Substitutions in a nanobody against archaeal ribosomal protein uS10

The target is the small ribosomal subunit protein uS10 from Archaea.

Target sequence: MGKARIKLIGRDPKELDEVSKQIVEIAKGTGVPISGPIPLPTKKLIVATRKTPCGDGSDTYEKWQMRIHKRLIEIGGDERTLRQIMRVKVPDTVKIEITIS

Starting nanobody, numbered sequentially along the chain: DVQLVESGGGLVQPGGSLRLSCAASGFTSSLDQESWFRQAPGKEREFIGAILIRKPLSYYAVSEKGRFTISRDNSKNTLYLQMNSLRPEDTAVYYCAARKRAEISMSEYDVDYWGQGTLVTVSS

Predicted complex (target, then binder):
């Protein structure tokens, strides 16, 4: 019997928490050991763009910041539990990465 | 039916990076997931990871500890494997694989379609 590490990745922490709750409920319902959800460090992506069309050496820049939130859940490996987790409804803005040991 | 063609293999020094591609053609609408396997000389074929085509979910065997990342460009029907921090033990033939079912499986015996493989050699 192995372990599964489930990482949820997305821009909206509310969506991540909703998906996390569904996964936790599945694990509790099937009786496997569960750890988490644990918030992992948020990744910040910074994009600077030029606003000046041309010809001016004194430029105005716009700075955009995107935050990537993450949650970690660890469960005891069980084929039935993993099959149920695969059926979880996941918004397009949330990624699930599962590592199976 | 479905054809898978890997590319991007070659010789790379330890510590280097390499990105493999797998172009899918034919009746690709039947596929639910794609995956990468590898086979080192004298060893069994080993599952690396898989990605679902219609859901933002991927799964990996733990052995690579985040050095490898699978992604897919659905508009091009192309699967990618990004390999970083390469080591001599990563030397193997890398295979693209596809399945008609969305169920989690790390078994090579559940694969419906195989590519011919691309050789990656990590040597100084």
């Amino acid at each position: 019997m192995g372990k599964a590490r489930i990482k949820l990745i997305g821009r909206d922490p509310k969506e991540l928490d909703e998906v996390s709750k569904q996964i936790v409920e599945i694990a509790k319902g099937t009786g496997v050991p569960i750890s988490g959800p644990i918030p992992l460090p948020t990744k910040k992506l910074i994009v600077a763009t030029r606003k000046t069309p041309c010809g001016d050496g004194s430029d105005t820049y716009e700075k955009w910041q995107m935050r990537i939130h993450k949650r970690l859940i660890e469960i005891g490996g069980d084929e039935r539990t993993l099959r149920q987790i695969m059926r979880v409804k996941v918004p397009d803005t949330v990624k699930i990465e599962i590592t199976i040991s | 039916d479905v054809q898978l063609v890997e590319s991007g293999g070659g010789l790379v020094q330890p510590g280097g990076s390499l990105r493999l591609s797998c172009a899918a053609s034919g009746f690709t609408s039947s596929l639910d997931q794609e995956s990468w396997f590898r086979q080192a000389p004298g060893k069994e074929r080993e599952f690396i990871g898989a990605i679902l085509i219609r859901k933002p979910l991927s799964y990996y065997a733990v052995s690579e500890k985040g050095r490898f990342t699978i992604s897919r460009d659905n508009s091009k029907n192309t699967l990618y494997l990004q390999m970083n921090s390469l080591r001599p033990e990563d030397t193997a033939v890398y295979y693209c694989a596809a399945r008609k079912r969305a169920e989690i499986s790390m078994s090579e015996y559940d694969v419906d379609y195989w590519g011919q493989g691309t050789l990656v050699t990590v040597s100084s």

All structures and outcomes here are computed predictions, and none has been confirmed by experiment.

The first variant combines L52G in the nanobody's CDR2 with D110Y in CDR3, and it scores far below the starting design. L52 originally rests against target M86, while D110 has no consistent contact. The variant cannot be placed reliably on the target. Losing the leucine is a plausible cause, though the two substitutions are not separated.

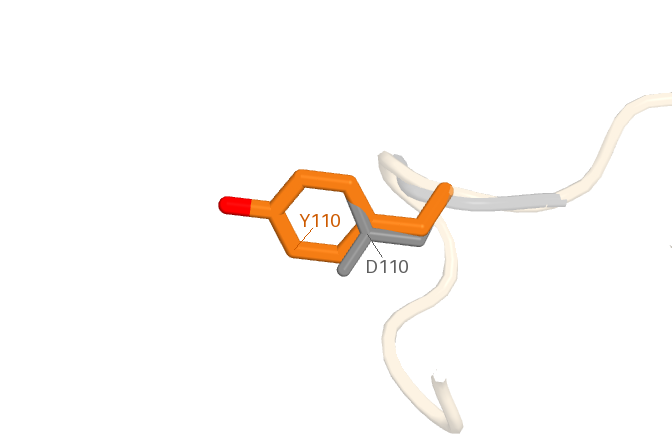
D110Y on the earlier design's pose, with the old side chain gray and the new one orange; target residues, blue in close-ups, are too distant to appear. Dashes in these pictures mark polar contacts in a single prediction; the text goes by what most predictions agree on, which may be fewer bonds.

Pairing S58M with I104R gives a much poorer predicted binder than the start. S58 makes backbone hydrogen bonds with target strand residues I96 and I98, and I104 leans on L82 and M86 of a target helix. No convincing complex emerges for the variant. A charged arginine probably suits that nonpolar patch badly, but this pair cannot assign the blame.

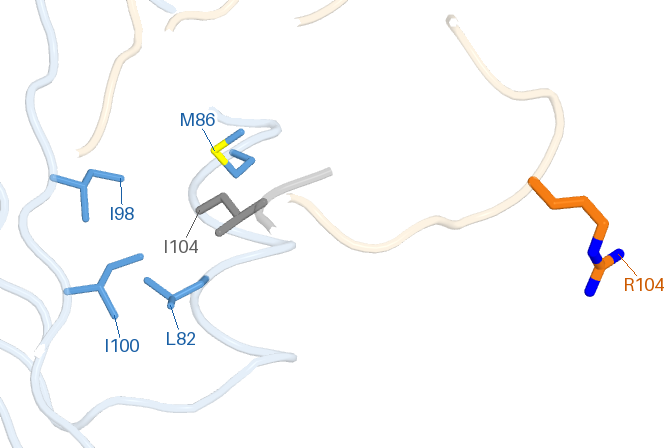
I104R on the earlier design's pose, with target L82, M86, I98 and I100.

K55F and P56M, both in CDR2, come out far behind in the prediction. K55 hydrogen-bonds to the target backbone at M86 and V88, while P56 touches target V94 and pairs its backbone with I96. With both replaced, the binding mode is uncertain. Phenylalanine cannot supply lysine's side-chain hydrogen bonds, and methionine lacks proline's rigidity, so either could be responsible.

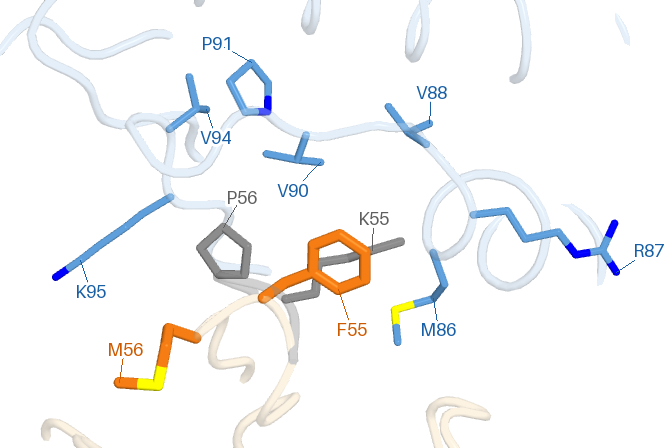
K55F and P56M on the earlier design's pose, with target residues including M86, V88, V90 and V94.

L57D with Y59W is computed to be strongly unfavorable. In the starting design, L57 nestles among target M86, I96 and I98, and Y59 also lies against I98. The variant has no dependable placement. Burying aspartate's charge among hydrophobic side chains is likely costly, and the larger tryptophan may add to the problem.

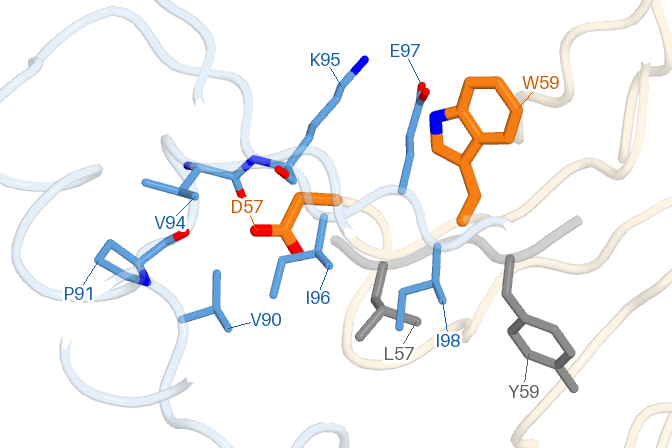
L57D and Y59W on the earlier design's pose, with target residues including V94, I96 and I98.

Two CDR3 substitutions, A102P and Y109K, score above the start, making this variant the running best. Position 102 only grazes target M86 as either alanine or proline, and neither residue at 109 keeps a contact with the target. The contacts do not explain the gain. Both substitutions are carried forward.

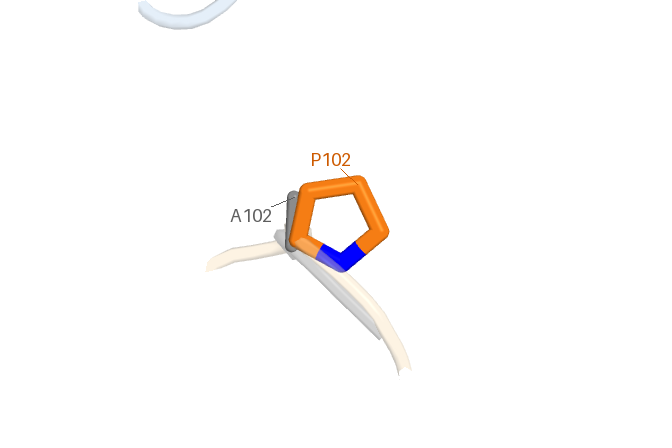
A102P, with no target residue near enough to be drawn.

On that background, L57T is inferior by the score. Threonine still meets target M86 and I96 but loses leucine's contact with I98. The nanobody also shifts, and its K55 gives up the hydrogen bond to the backbone of target V88. A shorter, partly polar side chain seems to fill this hydrophobic site less well.

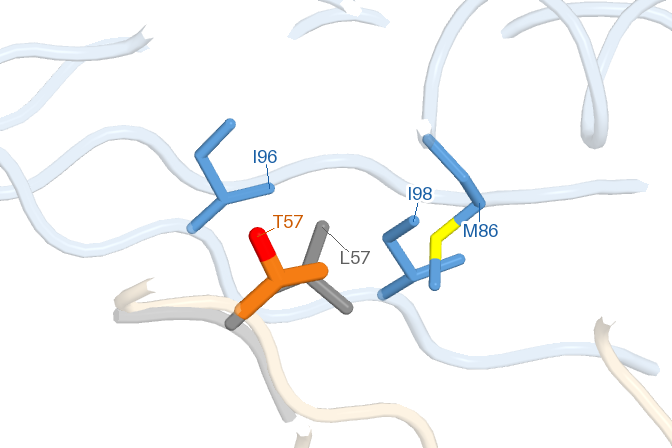
L57T with target M86, I96 and I98.

L52D alone falls far behind the running best in the prediction. Leucine lies against target M86, whereas aspartate hardly reaches it. Nanobody P56 picks up a contact with target K95, but K55 loses its bond to target V88 and L57 loses touch with target I98. This suggests that a nonpolar partner for the methionine helps seat the rest of CDR2, which fits the earlier variant containing L52G.

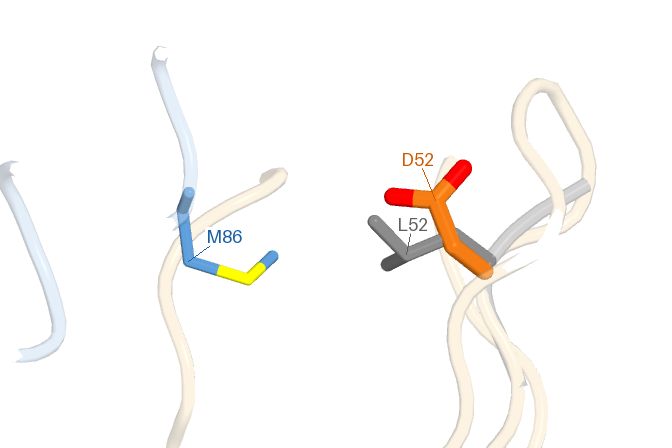
L52D beside target M86.

With L57Q, the design is a much poorer predicted binder. Where leucine fits against target M86, I96 and I98, glutamine yields no trustworthy arrangement of the complex. It is long enough to reach those residues, so its polar amide is the likelier trouble.

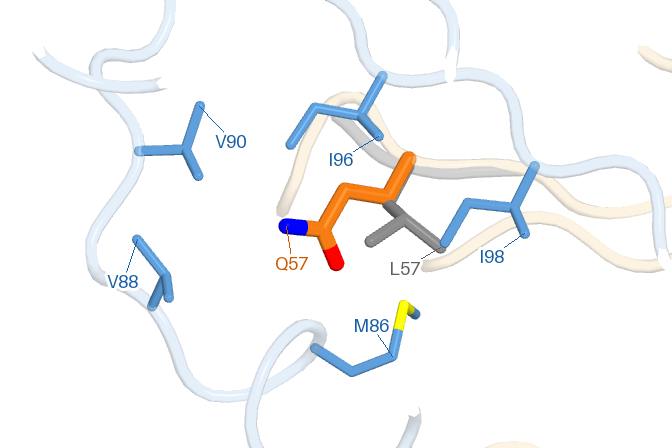
L57Q with target M86, V88, V90, I96 and I98.

L57I together with P102M comes out ahead in the prediction, and both join the running best. Isoleucine keeps the contacts with target M86 and I96 but not I98, while methionine at 102 only brushes M86, as proline does. Nanobody I104 regains a contact with target L82 seen in the starting design. Isoleucine and threonine at 57 touch the same residues, hinting that hydrophobic character matters more than reaching I98, although P102M may share the credit.

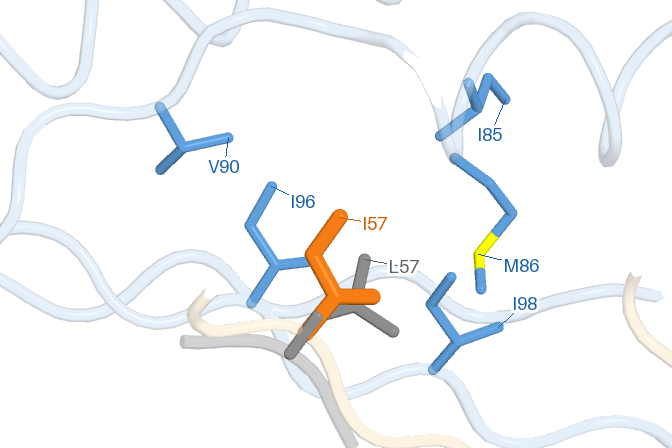
L57I with target I85, M86, V90, I96 and I98.

A variant carrying K55Q and Y59W scores far below this new running best. K55 by now hydrogen-bonds to the target backbone at M86, R87 and V88, and glutamine keeps only the bond to M86. Tryptophan at 59 touches target M86, I98 and I100, just as tyrosine does. The visible loss is therefore at 55, where a positive charge may suit carbonyls exposed at the end of the helix, but a cost from tryptophan cannot be excluded.

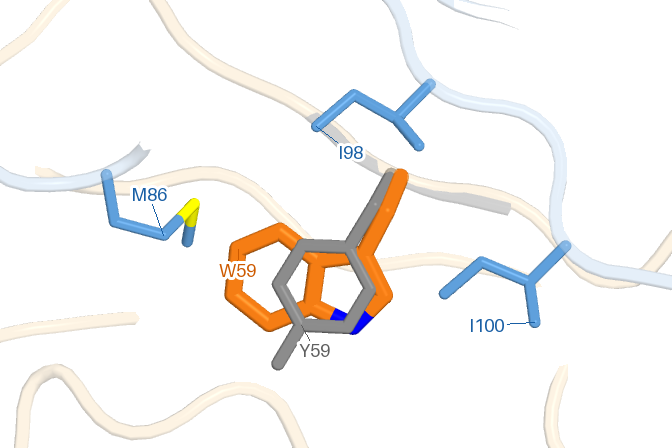
Y59W with target M86, I98 and I100.

Combining I57L and S58T is computed to be unfavorable. Leucine recovers the contact with target I98, and threonine preserves serine's backbone bonds to I96 and I98. Nanobody K55, however, loses its bond to the backbone of target R87. Either substitution might nudge the loop, and touching I98 again is not enough to compensate.

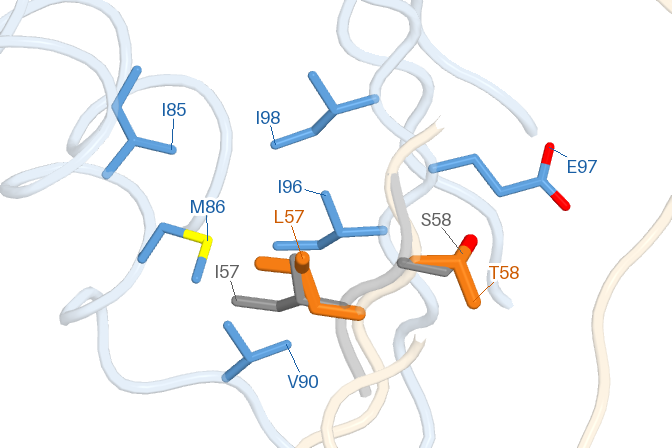
I57L and S58T with target I85, M86, V90, I96, E97 and I98.

K55R with M102A scores about level with the running best, which stays unchanged. Arginine retains the backbone bonds to target M86 and V88, and rests against R87 in place of bonding to it. Alanine at 102, like methionine, only skims target M86. Unless the two effects cancel, another positive hydrogen-bond donor appears acceptable at 55, and the methionine adds little at this stage.

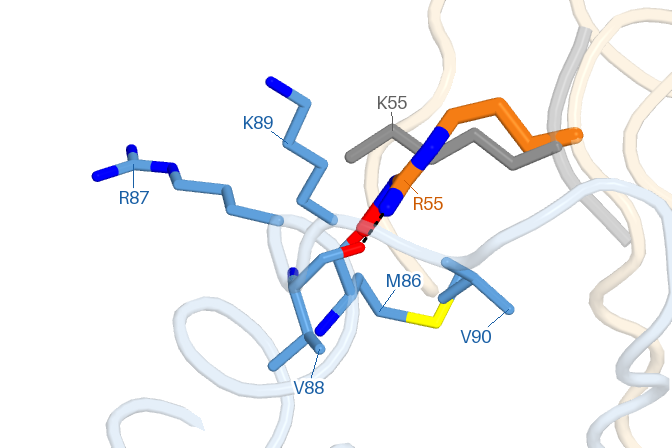
K55R with target M86, R87, V88, K89 and V90.

The pair I57L and E103G is inferior by the score. Leucine again adds target I98 to its contacts. Glycine gives up the glutamate's contact with target R83 and has only a glancing one with M86, and nanobody Y59 also loses its contact with M86. Removing an acidic residue beside an arginine could be costly. Both variants that restore leucine come out behind, which suggests a preference for isoleucine without isolating it.

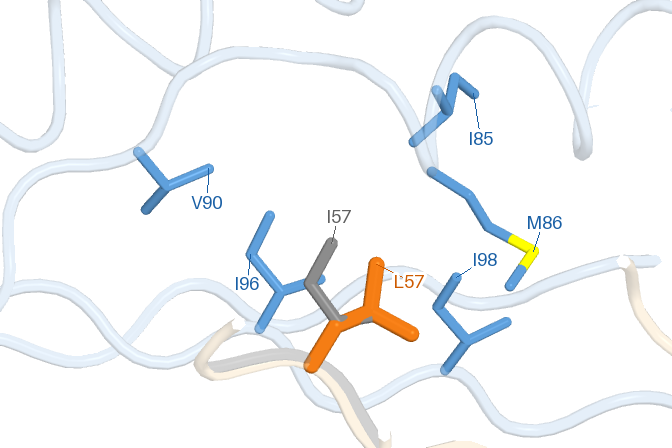
I57L with target I85, M86, V90, I96 and I98.

S58M on its own leaves the prediction essentially unchanged and is not kept. The backbone bonds to target I96 and I98 persist, and methionine adds contacts with K95 and E97 to no clear benefit. Position 58 seems to work mainly through its backbone. This also points to I104R as the likelier culprit in the earlier pair, though the background differs.

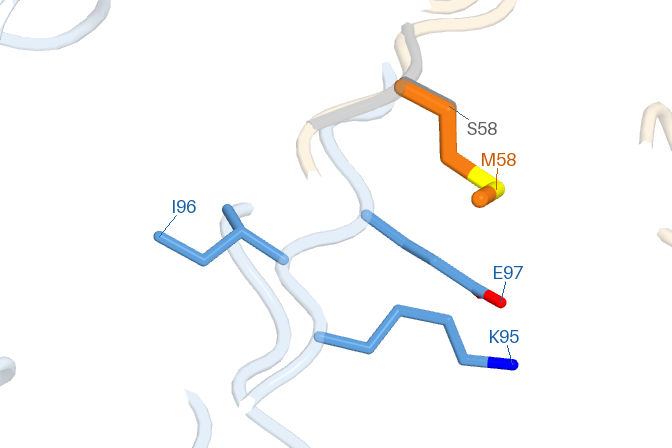
S58M with target K95, I96 and E97.

Y59H makes a far poorer predicted binder. Tyrosine spans target M86, I98 and I100, and with histidine the nanobody's position can no longer be assigned with confidence. The smaller, more polar ring probably covers this hydrophobic surface between helix and strand inadequately.

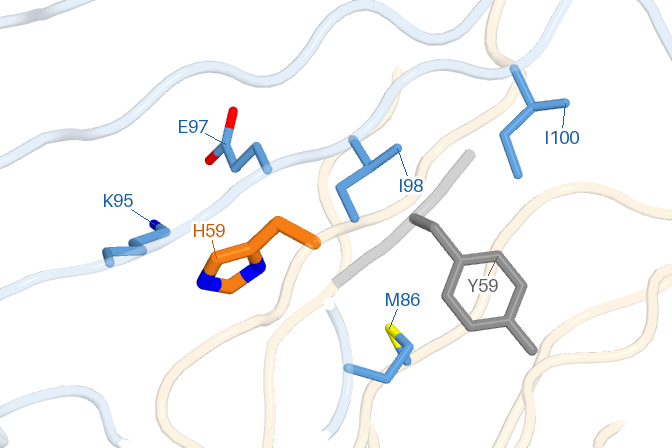
Y59H on the earlier design's pose, with target M86, K95, E97, I98 and I100.

I104F is superior by the score and becomes the running best. Isoleucine touches target L82 and M86, while phenylalanine keeps both and extends to M1, E79, R83 and I100. Nanobody M102 now settles against target R87, although Y59 loses target I100. As the only substitution, phenylalanine earns the credit, most likely because its broad ring fills more of the space between helix and strand.

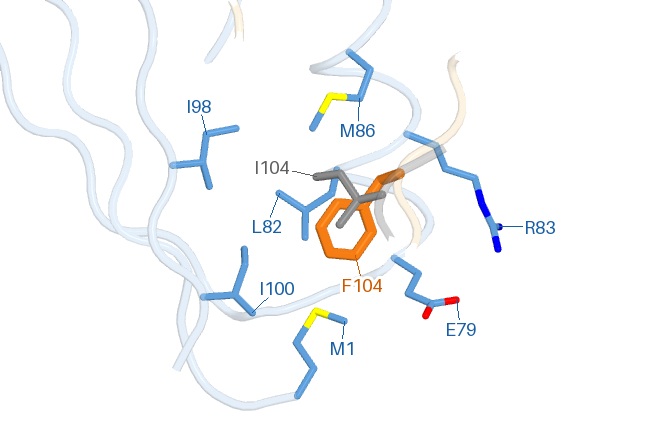
I104F with target M1, E79, L82, R83, M86, I98 and I100.

S58Q with F104V comes out behind in the prediction. Glutamine maintains the backbone pairing and adds a contact with target E97, but valine retains only M86 from phenylalanine's patch. Nanobody Y59 recovers target I100, while K55 loses its bond to target M86 and M102 parts from target R87. Since position 58 tolerates methionine, the smaller side chain at 104 is the more probable cause.

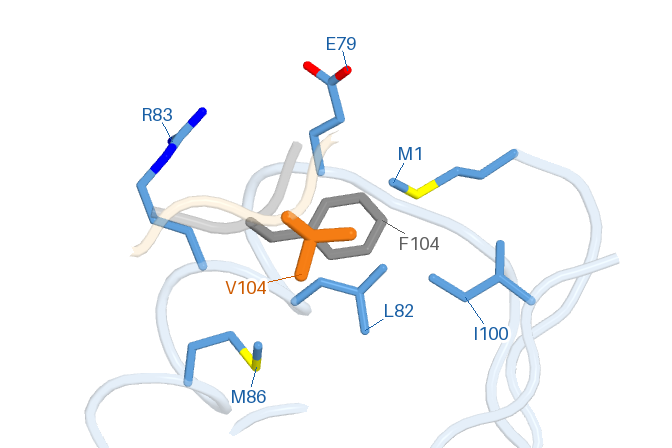
F104V with target M1, E79, L82, R83, M86 and I100.

The best design overall is the I104F variant, a far better predicted binder than the start, with a confidently modelled interface. Relative to the starting nanobody, it carries L57I, A102M, I104F and Y109K.

Final sequence: DVQLVESGGGLVQPGGSLRLSCAASGFTSSLDQESWFRQAPGKEREFIGAILIRKPISYYAVSEKGRFTISRDNSKNTLYLQMNSLRPEDTAVYYCAARKRMEFSMSEKDVDYWGQGTLVTVSS

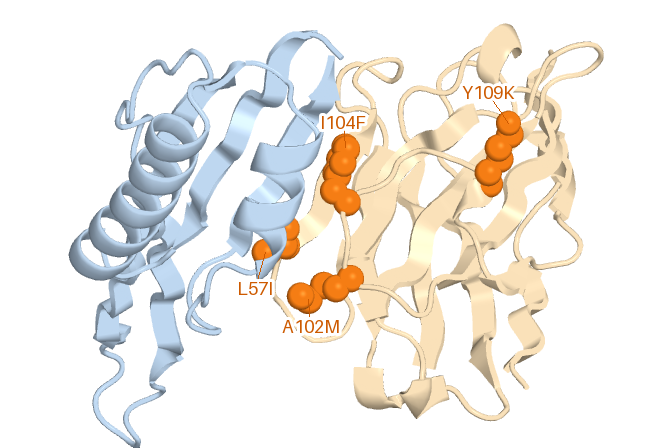
The final complex, with the target pale blue, the nanobody pale orange and side chains that differ from the start as orange spheres.

The predictions favor a binder that pairs its backbone with the target strand from I96 to I100 and covers the neighboring hydrophobic surface around M86. Nanobody P56, S58, Y60 and V62 provide the pairing, and extra side-chain contacts at 58 bring no evident reward. The cover comes from a nonpolar residue such as leucine at 52, a branched hydrophobic one at 57 (probably isoleucine by preference), tyrosine at 59 and a large aromatic ring at 104, with M106 resting on target I100.

Around this core, the predictions appear to favor lysine or arginine at 55 to bond with the target backbone at the helix end, and possibly glutamate at 103 beside target R83. The roles of 102 and 109 remain unclear. They argue against polar or charged residues at 52 and 57 and against histidine at 59. On the weaker evidence of paired substitutions, they also discourage removing the positive charge at 55, replacing the proline at 56, placing tryptophan at 59, or putting a small or charged side chain at 104.